# An antibody Fv against a mannose-6-phosphate isomerase domain protein

The starting design is an antibody Fv that sits across strands and loops of its target, a mannose-6-phosphate isomerase type II C-terminal domain-containing protein from the Parcubacteria group. All structures and outcomes here are computed, and none has been confirmed by experiment.

Target sequence: MEHEIKKETRPWGEFVQYVFNEKCTVKIITVKKGEELSLQSHENRDELWVAIDNDLKVELDGREIFPKREDIVFIPRKSKHRLSAPNKKGRILEVSFGDFDEKDEIRYEDKYGRK

Starting design: VH: QVQLTESGPGLVAPSQSLSITCTVSGFFFFALEVHWVRQPPGKGLEWLVVIDNNDYSDYNSALKSRLSISKDNSKSQVFLKMNSLQTDDTAMYYCARMHASDYWGQGTTLTVSS VL: DIELTQSPATLSVTPGDSVSLSCRASQSIYDFVHWYQQKSHESPRLLIKYASELQSGIPSRFSGSGSGTDFTLSINSVETEDFGMYFCQQAWKLPFTFGGGTKLEIK

A model of the two together, with the target as the first chain:
């Protein structure tokens, strides 16, 4: 299923569309300096992450990505991903497409032992 | 849906450079990663390089000195360049999204011959 | 780099036979293995993703199993259209790598 993520230019400026007329759950995730989420995947949902702050690290399917403010990272279902804040506290806006289920999570690595 | 289409020169002389283009259609190009994979005639698949929308790229270490990859988001295109071509670079070249998807281009043949 | 070793290199079978193809990883890759079929002069075609998930549009005679380092692609009752090359690919971390392939050919 394809999501309508796009950037459009207008005489007054521009906008970025993250979601268009579909069910989603949106939250801001804050990661403390030096902390990380578990390395995980979701069986049944895609996600879009929008960096609110610089200095975040995203691991995605064997890549290490350092998004700048307002950069996006698309996370297909099943993709292995982890968010961390190695240098200072940072925030990401998470869009979860479709129905959100907290139990839809497989953890591969967890600094806090919560597997 | 996402579709990928390769285009390239077909025939190139040894020591010349390759430039091939992957044209992507679909809503995700802005966020899409693209990989290049090649296959010499009658042989297996060799991963070459990836590029994404976050300034990340990584190369097959054996070919890194000869490869470069770039994007043009306004044209929804990814460009692969390879220098110092030799006859053993003759192969089918594919662009693809490799992780969890069935998005492969049809491939474009490169023949390196005098 | 994570090495994938496919065996056997060639399987010669008669249509109707059932076969299993092996892929072994040099380190644990959990279930991050994809299987592709490739016929002559065609692009690779995804059959199985994440070790065991059948791709949409692929016949149910194909199945995958395994986790960690040992993975199997099974074809129950081979049909004439199934002859060709089969590759496994690890998707756990970059650089992504492929096995050397198994050729399925008519006996």
């Amino acid at each position: 299923m394809e999501h309508e993520i796009k950037k459009e230019t207008r005489p007054w400026g521009e906008f970025v569309q993250y979601v268009f007329n579909e069910k989603c759950t949106v939250k801001i995730i804050t990661v403390k300096k030096g902390e990380e989420l578990s390395l995980q995947s979701h069986e049944n949902r895609d996600e879009l992450w929008v960096a609110i702050d610089n200095d975040l690290k995203v691991e995605l399917d064997g890549r290490e990505i350092f998004p700048k403010r307002e950069d996006i990272v698309f996370i297909p279902r099943k993709s292995k991903h982890r968010l961390s804040a190695p240098n200072k506290k940072g925030r990401i806006l998470e869009v979860s497409f479709g129905d959100f289920d907290e139990k839809d999570e497989i953890r591969y690595e967890d600094k806090y032992g919560r597997k | 849906q996402v579709q990928l289409t390769e285009s390239g020169p077909g025939l190139v002389a040894p020591s010349q450079s390759l430039s091939i283009t992957c044209t992507v259609s679909g809503f995700f190009f802005f966020a899409l990663e693209v990989h290049w994979v090649r296959q010499p005639p009658g042989k297996g698949l060799e991963w070459l390089v990836v590029i994404d929308n976050n300034d990340y790229s990584d190369y097959n270490s054996a070919l890194k000195s000869r490869l470069s990859i770039s994007k043009d988001n306004s044209k929804s295109q990814v460009f692969l360049k390879m220098n110092s071509l030799q006859t053993d670079d003759t192969a089918m070249y594919y662009c693809a999204r490799m992780h969890a998807s069935d998005y492969w281009g049809q491939g474009t043949t490169l023949t390196v011959s005098s | 780099d994570i090495e994938l070793t496919q065996s056997p290199a060639t399987l010669s079978v008669t249509p109707g036979d059932s076969v299993s193809l092996s892929c072994r990883a040099s380190q644990s890759i959990y279930d991050f293995v994809h299987w592709y079929q490739q016929k002559s002069h065609e692009s690779p075609r995804l059959l199985i993703k994440y070790a065991s998930e059948l791709q949409s549009g692929i016949p149910s005679r194909f199945s995958g199993s395994g986790s960690g380092t040992d993975f199997t692609l099974s074809i129950n009752s081979v049909e004439t259209e199934d002859f060709g090359m089969y590759f496994c690919q690890q998707a756990w971390k970059l650089p992504f790598t492929f096995g050397g392939g198994t050729k399925l050919e008519i006996k």

Numbering is sequential along each chain. Heavy-chain Phe27 and Phe28 lie against the target's N-terminal segment, while heavy-chain Asn53 and Asn54 hydrogen-bond to the backbone of target Ile72. Heavy-chain Glu33 and Asp52 form salt bridges with target Arg63. Light-chain aromatic residues cover target Lys78, Lys80 and Tyr108, and light-chain Asp31 and Glu53 pair with target Lys78 and Arg77, respectively.

## Around target Lys78 and Ile72

The mutant combining heavy-chain p.His99Gln and light-chain p.Phe32Tyr is predicted to be tolerated. The histidine only grazes the target, and glutamine makes no steady contact. Tyrosine turns a marginal contact with target Lys78 into packing and a backbone hydrogen bond, but the pair brings no net gain. The starting Fv remains the working design.

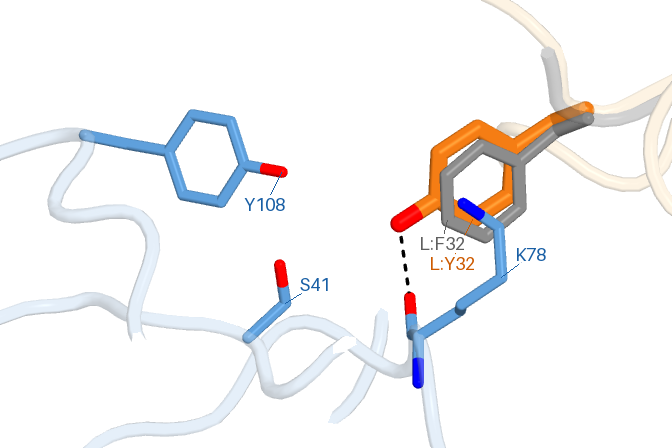
Light-chain p.Phe32Tyr is shown with the old side chain (gray) overlaid on the new (orange), near target Ser41, Lys78 and Tyr108 (blue). The close-ups each come from a single predicted structure, whose polar contacts are dashed; the text follows the consensus of the predictions, so the two can differ.

Heavy-chain p.Asn53Ile with heavy-chain p.Arg97Val performs on a par with the working design in silico. Isoleucine cannot reproduce the amide's hydrogen bond to the backbone of target Ile72, and valine loses the arginine's faint contacts. The pose shifts and contacts form elsewhere with target Arg63 and Asp71, which may compensate. Neither mutation is kept.

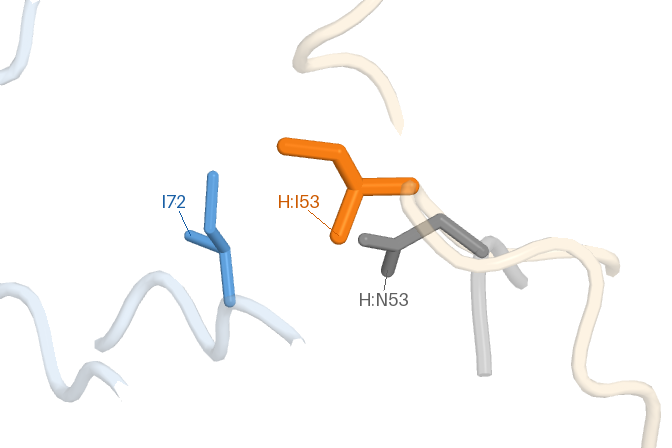
Heavy-chain p.Asn53Ile appears beside target Ile72.

Heavy-chain p.Phe30Val and p.Tyr56Leu together underperform in silico. The original rings rest on target Ile72 and Arg63, respectively, and both replacements are smaller. Lost packing is plausible, but the mutant cannot be placed reliably enough to tell.

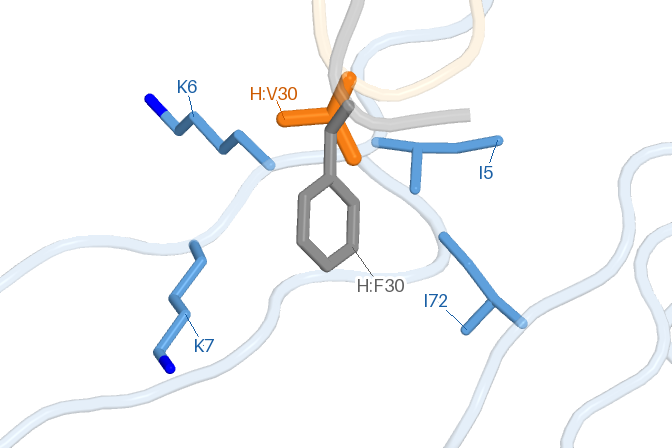
Heavy-chain p.Phe30Val is drawn with target Ile5, Lys6, Lys7 and Ile72.

Light-chain p.Asp31Gln outperforms the working design in silico and is carried forward. A salt bridge to target Lys78 gives way to a hydrogen bond with target Tyr108, suggesting that a longer, neutral side chain suits this site. Elsewhere, heavy-chain Tyr56 trades packing on target Arg63 for contact with target Ile65 and the Phe66 backbone, so some of the benefit may be indirect.

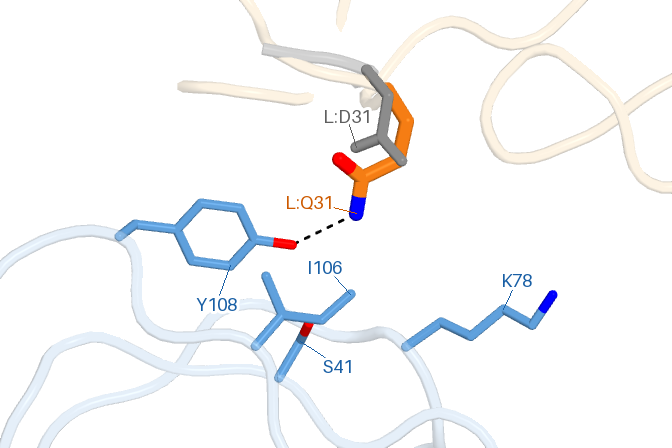
Light-chain p.Asp31Gln is shown among target Ser41, Lys78, Ile106 and Tyr108.

## The aromatic contacts at target Ile65 and Tyr108

Pairing heavy-chain p.Tyr56Asp with light-chain p.Tyr50Arg is predicted to be damaging. The short aspartate gives up packing along target Ile65, Phe66 and Pro67, as well as the Phe66 hydrogen bond, and instead bonds through its own backbone to target Arg63. The arginine still lies against target Lys78, bringing positive charges together. Either change could be responsible.

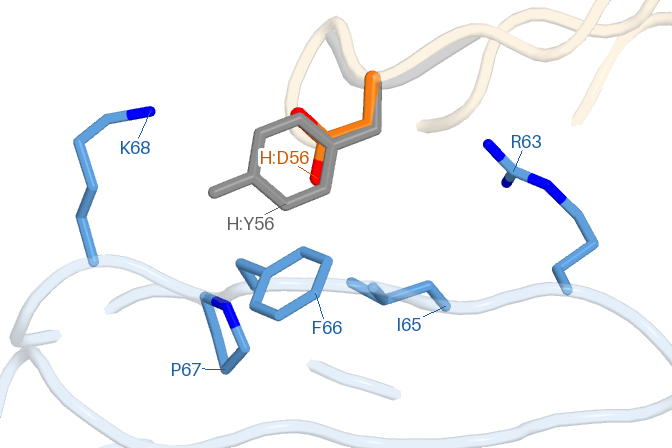
Heavy-chain p.Tyr56Asp appears with target Arg63, Ile65, Phe66 and Pro67.

With heavy-chain p.Asn53Phe and light-chain p.Tyr30Arg, the Fv underperforms in silico. Phenylalanine leans on target Ile72 but cannot hydrogen-bond to its backbone, and arginine takes over the tyrosine's contact with target Tyr108. Since losing that hydrogen bond is tolerated in the earlier isoleucine mutant, arginine may be a poor substitute for the ring, although the pairing leaves this open.

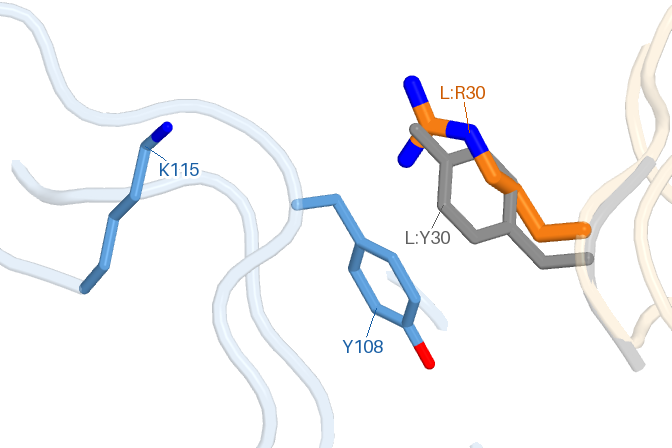
Light-chain p.Tyr30Arg is drawn beside target Tyr108 and Lys115.

Heavy-chain p.Arg97Lys plus light-chain p.Tyr30Leu is predicted to be severely damaging. No dependable pose emerges. The heavy-chain exchange is conservative and affects a residue with no steady target contact, so suspicion falls on removing the tyrosine from target Tyr108. An effect on heavy-chain loop shape also remains possible.

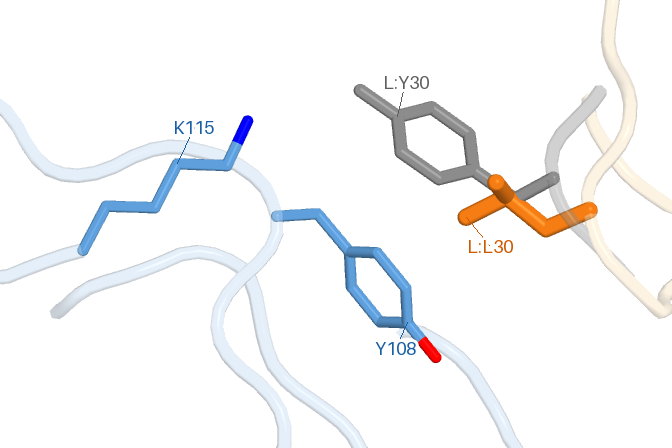
Light-chain p.Tyr30Leu is shown with target Tyr108 and Lys115.

The mutant bearing heavy-chain p.Tyr56Asn and light-chain p.Phe32Leu underperforms by a wide margin in silico. In the working design, the tyrosine covers target Ile65 to Pro67 and the phenylalanine meets target Lys80 and Tyr108. Removing both rings may loosen two separate patches at once, though the mutant's placement is too uncertain to confirm this.

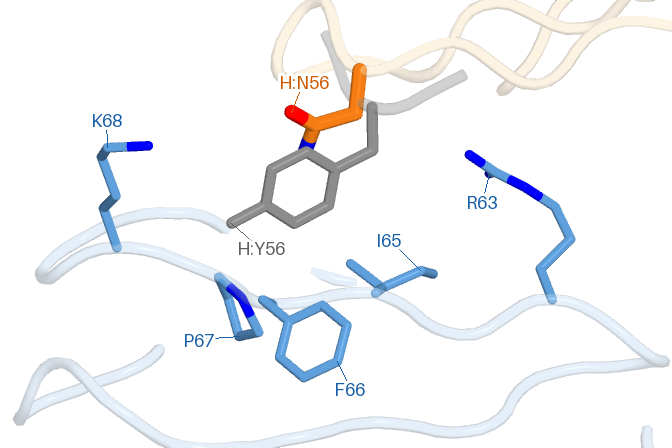
Heavy-chain p.Tyr56Asn appears with target Arg63 and Ile65 to Lys68.

## The target's N-terminal segment and the turn leading to Arg63

Heavy-chain p.Phe28Arg with light-chain p.Ala91Asn is predicted to be advantageous, and both enter the working design. Where phenylalanine rests on target His3 and Ile5, arginine lies along target Lys6 and forms a salt bridge with target Glu8. Asparagine, like alanine, only brushes target Asp61. The new charge pair is the more visible explanation, but neither mutation is tested alone.

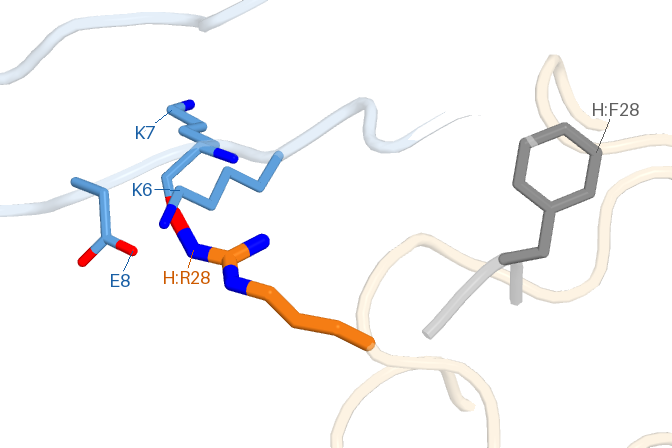
Heavy-chain p.Phe28Arg is shown near target Lys6, Lys7 and Glu8, with the old binder overlaid on the new pose.

Heavy-chain p.Tyr56Asn and p.Asp58Asn are predicted to be tolerated together and are not retained. Heavy-chain Asn56 keeps contact with target Ile65 but loses target Phe66, while heavy-chain Asn58 replaces a salt bridge to target Arg63 with a hydrogen bond. In this combination, neither the ring nor the charge appears essential.

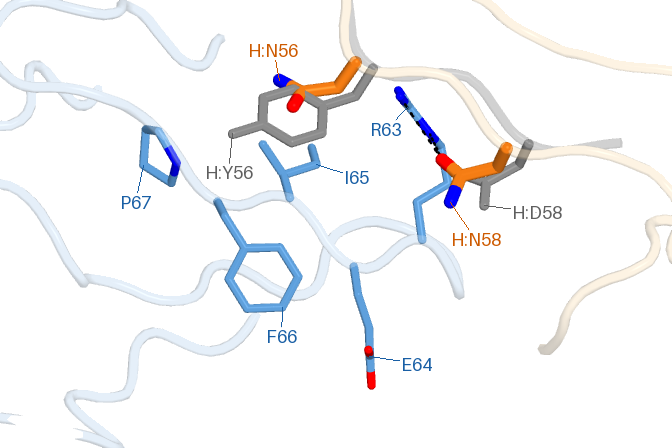
Heavy-chain p.Tyr56Asn and p.Asp58Asn are drawn along target Arg63 to Pro67.

Combined with light-chain p.Tyr30Ser, heavy-chain p.Tyr56Asn underperforms in silico. Serine scarcely reaches target Tyr108, and here the asparagine loses target Ile65 as well as Phe66. Because the same asparagine is tolerated in the preceding mutant, the serine is the likelier liability.

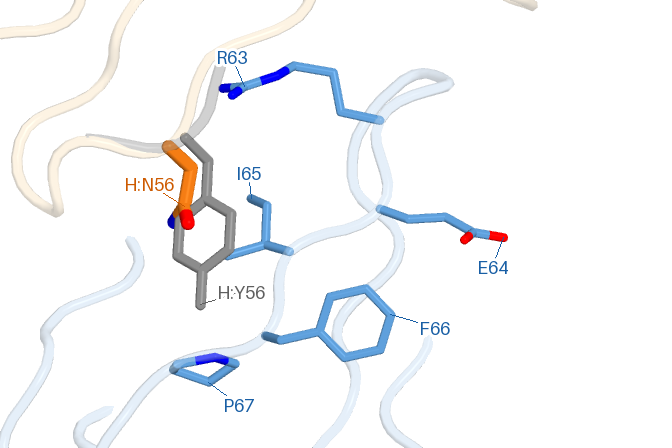
Heavy-chain p.Tyr56Asn appears beside target Arg63 to Pro67.

The mutant with heavy-chain p.Ser101Pro and light-chain p.Phe96Tyr outperforms in silico and becomes the working design. Phenylalanine hardly meets target Asp61, whereas tyrosine packs against it and hydrogen-bonds to its backbone, presumably through the added hydroxyl. Neither serine nor proline contacts the target steadily, though proline could contribute by stiffening its loop.

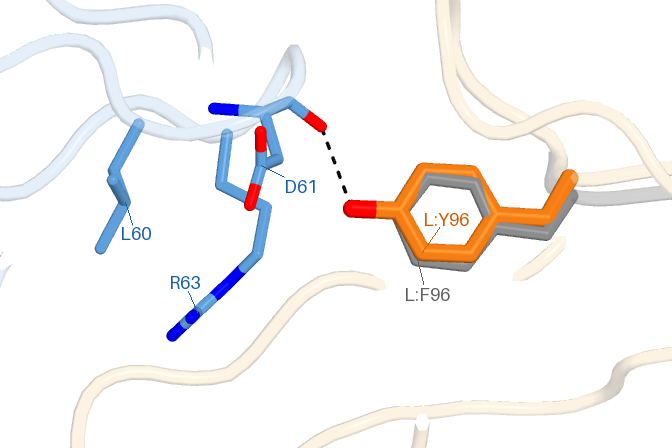
Light-chain p.Phe96Tyr is shown with target Leu60, Asp61 and Arg63.

## The light-chain aromatic patch and the target's Arg63 strand

Light-chain p.Tyr30Lys with light-chain p.Tyr50Ile is predicted to be strongly damaging. Packing on target Tyr108 and Lys78, respectively, dwindles to glancing contact, and light-chain Trp92 also loses target Tyr108. The broad faces of the two tyrosines may support this patch in a way that flexible or branched side chains do not.

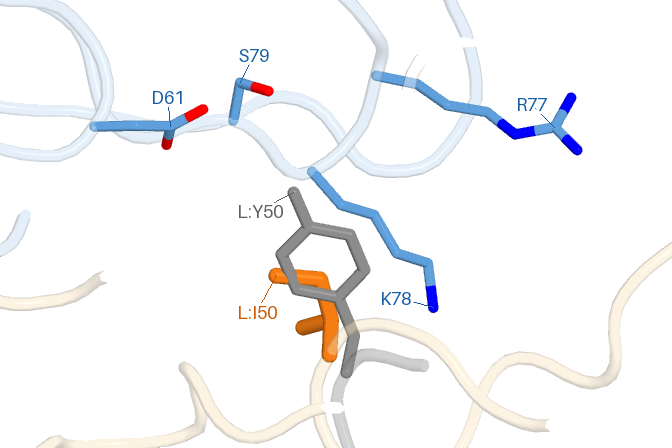
Light-chain p.Tyr50Ile is drawn with target Asp61, Arg77, Lys78 and Ser79.

Heavy-chain p.Ala31Val and p.Asp58Gln leave performance in silico essentially unchanged and are not adopted. Valine reaches target Ile5 and Ile72, where alanine has no steady contact. Glutamine preserves packing on target Arg63 and adds packing and a backbone hydrogen bond at target Glu64. The contacts do not explain the absence of a gain.

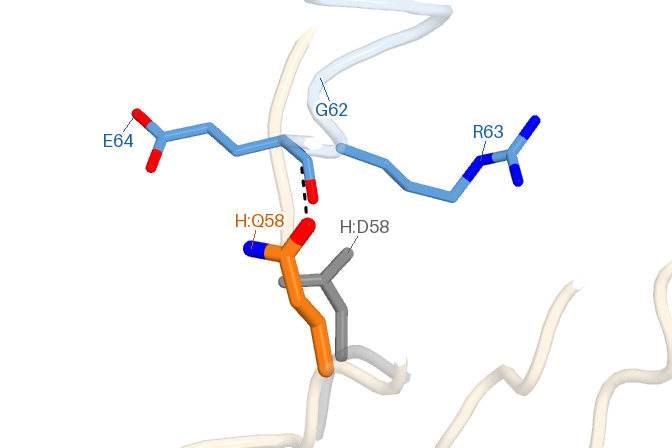
Heavy-chain p.Asp58Gln appears beside target Gly62, Arg63 and Glu64.

Introducing heavy-chain p.Tyr56Gly and light-chain p.Tyr30Ser yields a mutant that underperforms in silico. Glycine has no side chain to lay across target Ile65 to Pro67, and the hydrogen bond to target Phe66 disappears. Serine again only skims target Tyr108. Both losses may contribute.

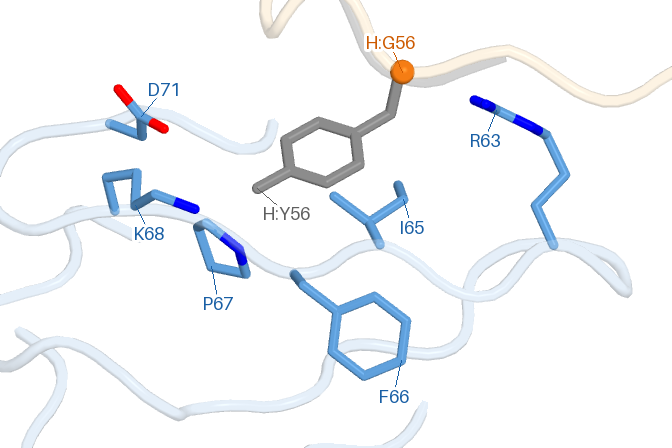
Heavy-chain p.Tyr56Gly is shown with target Arg63, Ile65 to Lys68 and Asp71.

Heavy-chain p.Tyr56Glu with light-chain p.Asn91His is predicted to be tolerated, leaving the working design as it is. Glutamate retains packing on target Ile65 and Phe66 and the hydrogen bond to the latter's backbone, perhaps because it reaches farther than aspartate. Histidine meets target Asp61 more fully than asparagine does, without a net benefit for the pair.

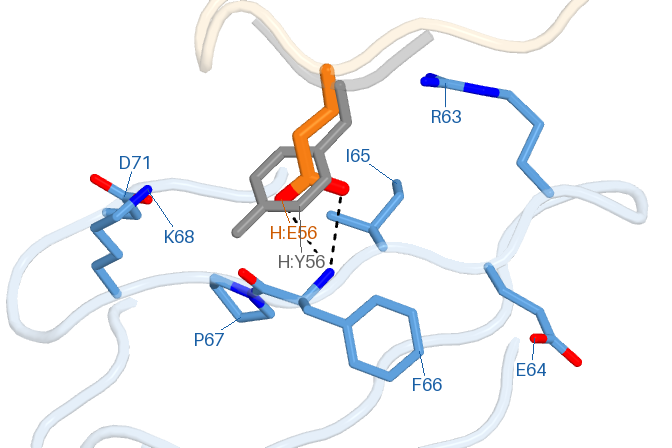
Heavy-chain p.Tyr56Glu is drawn with target Arg63 to Lys68 and Asp71.

## The interface as a whole

The best design carries heavy-chain p.Phe28Arg and p.Ser101Pro with light-chain p.Asp31Gln, p.Ala91Asn and p.Phe96Tyr. It far outperforms the starting Fv in silico, and its interface is modelled with confidence.

Final design: VH: QVQLTESGPGLVAPSQSLSITCTVSGFRFFALEVHWVRQPPGKGLEWLVVIDNNDYSDYNSALKSRLSISKDNSKSQVFLKMNSLQTDDTAMYYCARMHAPDYWGQGTTLTVSS VL: DIELTQSPATLSVTPGDSVSLSCRASQSIYQFVHWYQQKSHESPRLLIKYASELQSGIPSRFSGSGSGTDFTLSINSVETEDFGMYFCQQNWKLPYTFGGGTKLEIK

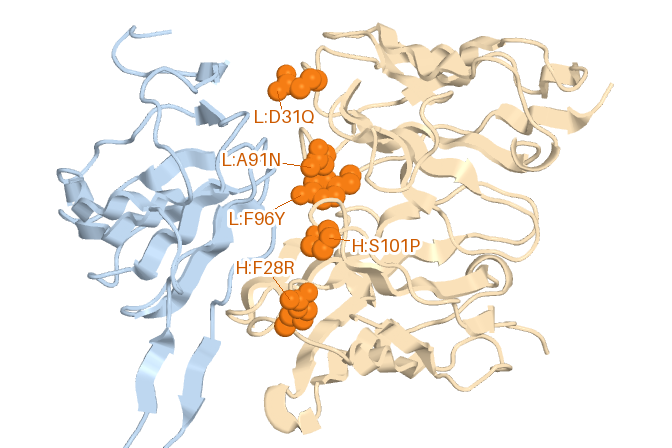
The final complex shows the target in pale blue and the binder in pale orange, with side chains that differ from the start as orange spheres.

The predictions favor an aromatic light-chain surface, with Tyr30, Phe32 and Trp92 around target Tyr108 and light-chain Tyr50 on target Lys78. They prefer glutamine to aspartate at light-chain position 31, the only gain traced to a single mutation. Light-chain Tyr96 at target Asp61 and heavy-chain Arg28 are each favored as part of a pair, although the arginine's salt bridge is not among the final design's steady contacts.

Acidic side chains at heavy-chain position 33 and light-chain position 53 complement target Arg63 and target Arg77 and Lys78, respectively, though neither is varied. Heavy-chain Phe30 packs against target Ile72, whose backbone engages heavy-chain Asn53 and Asn54. Heavy-chain position 56 appears to need contact with target Ile65 more than a ring as such: tyrosine and glutamate supply it, and asparagine does so in one setting.

The predictions argue against removing two interface rings at once and against replacing light-chain Tyr30. Every mutant lacking that tyrosine underperforms, although each also carries a second mutation.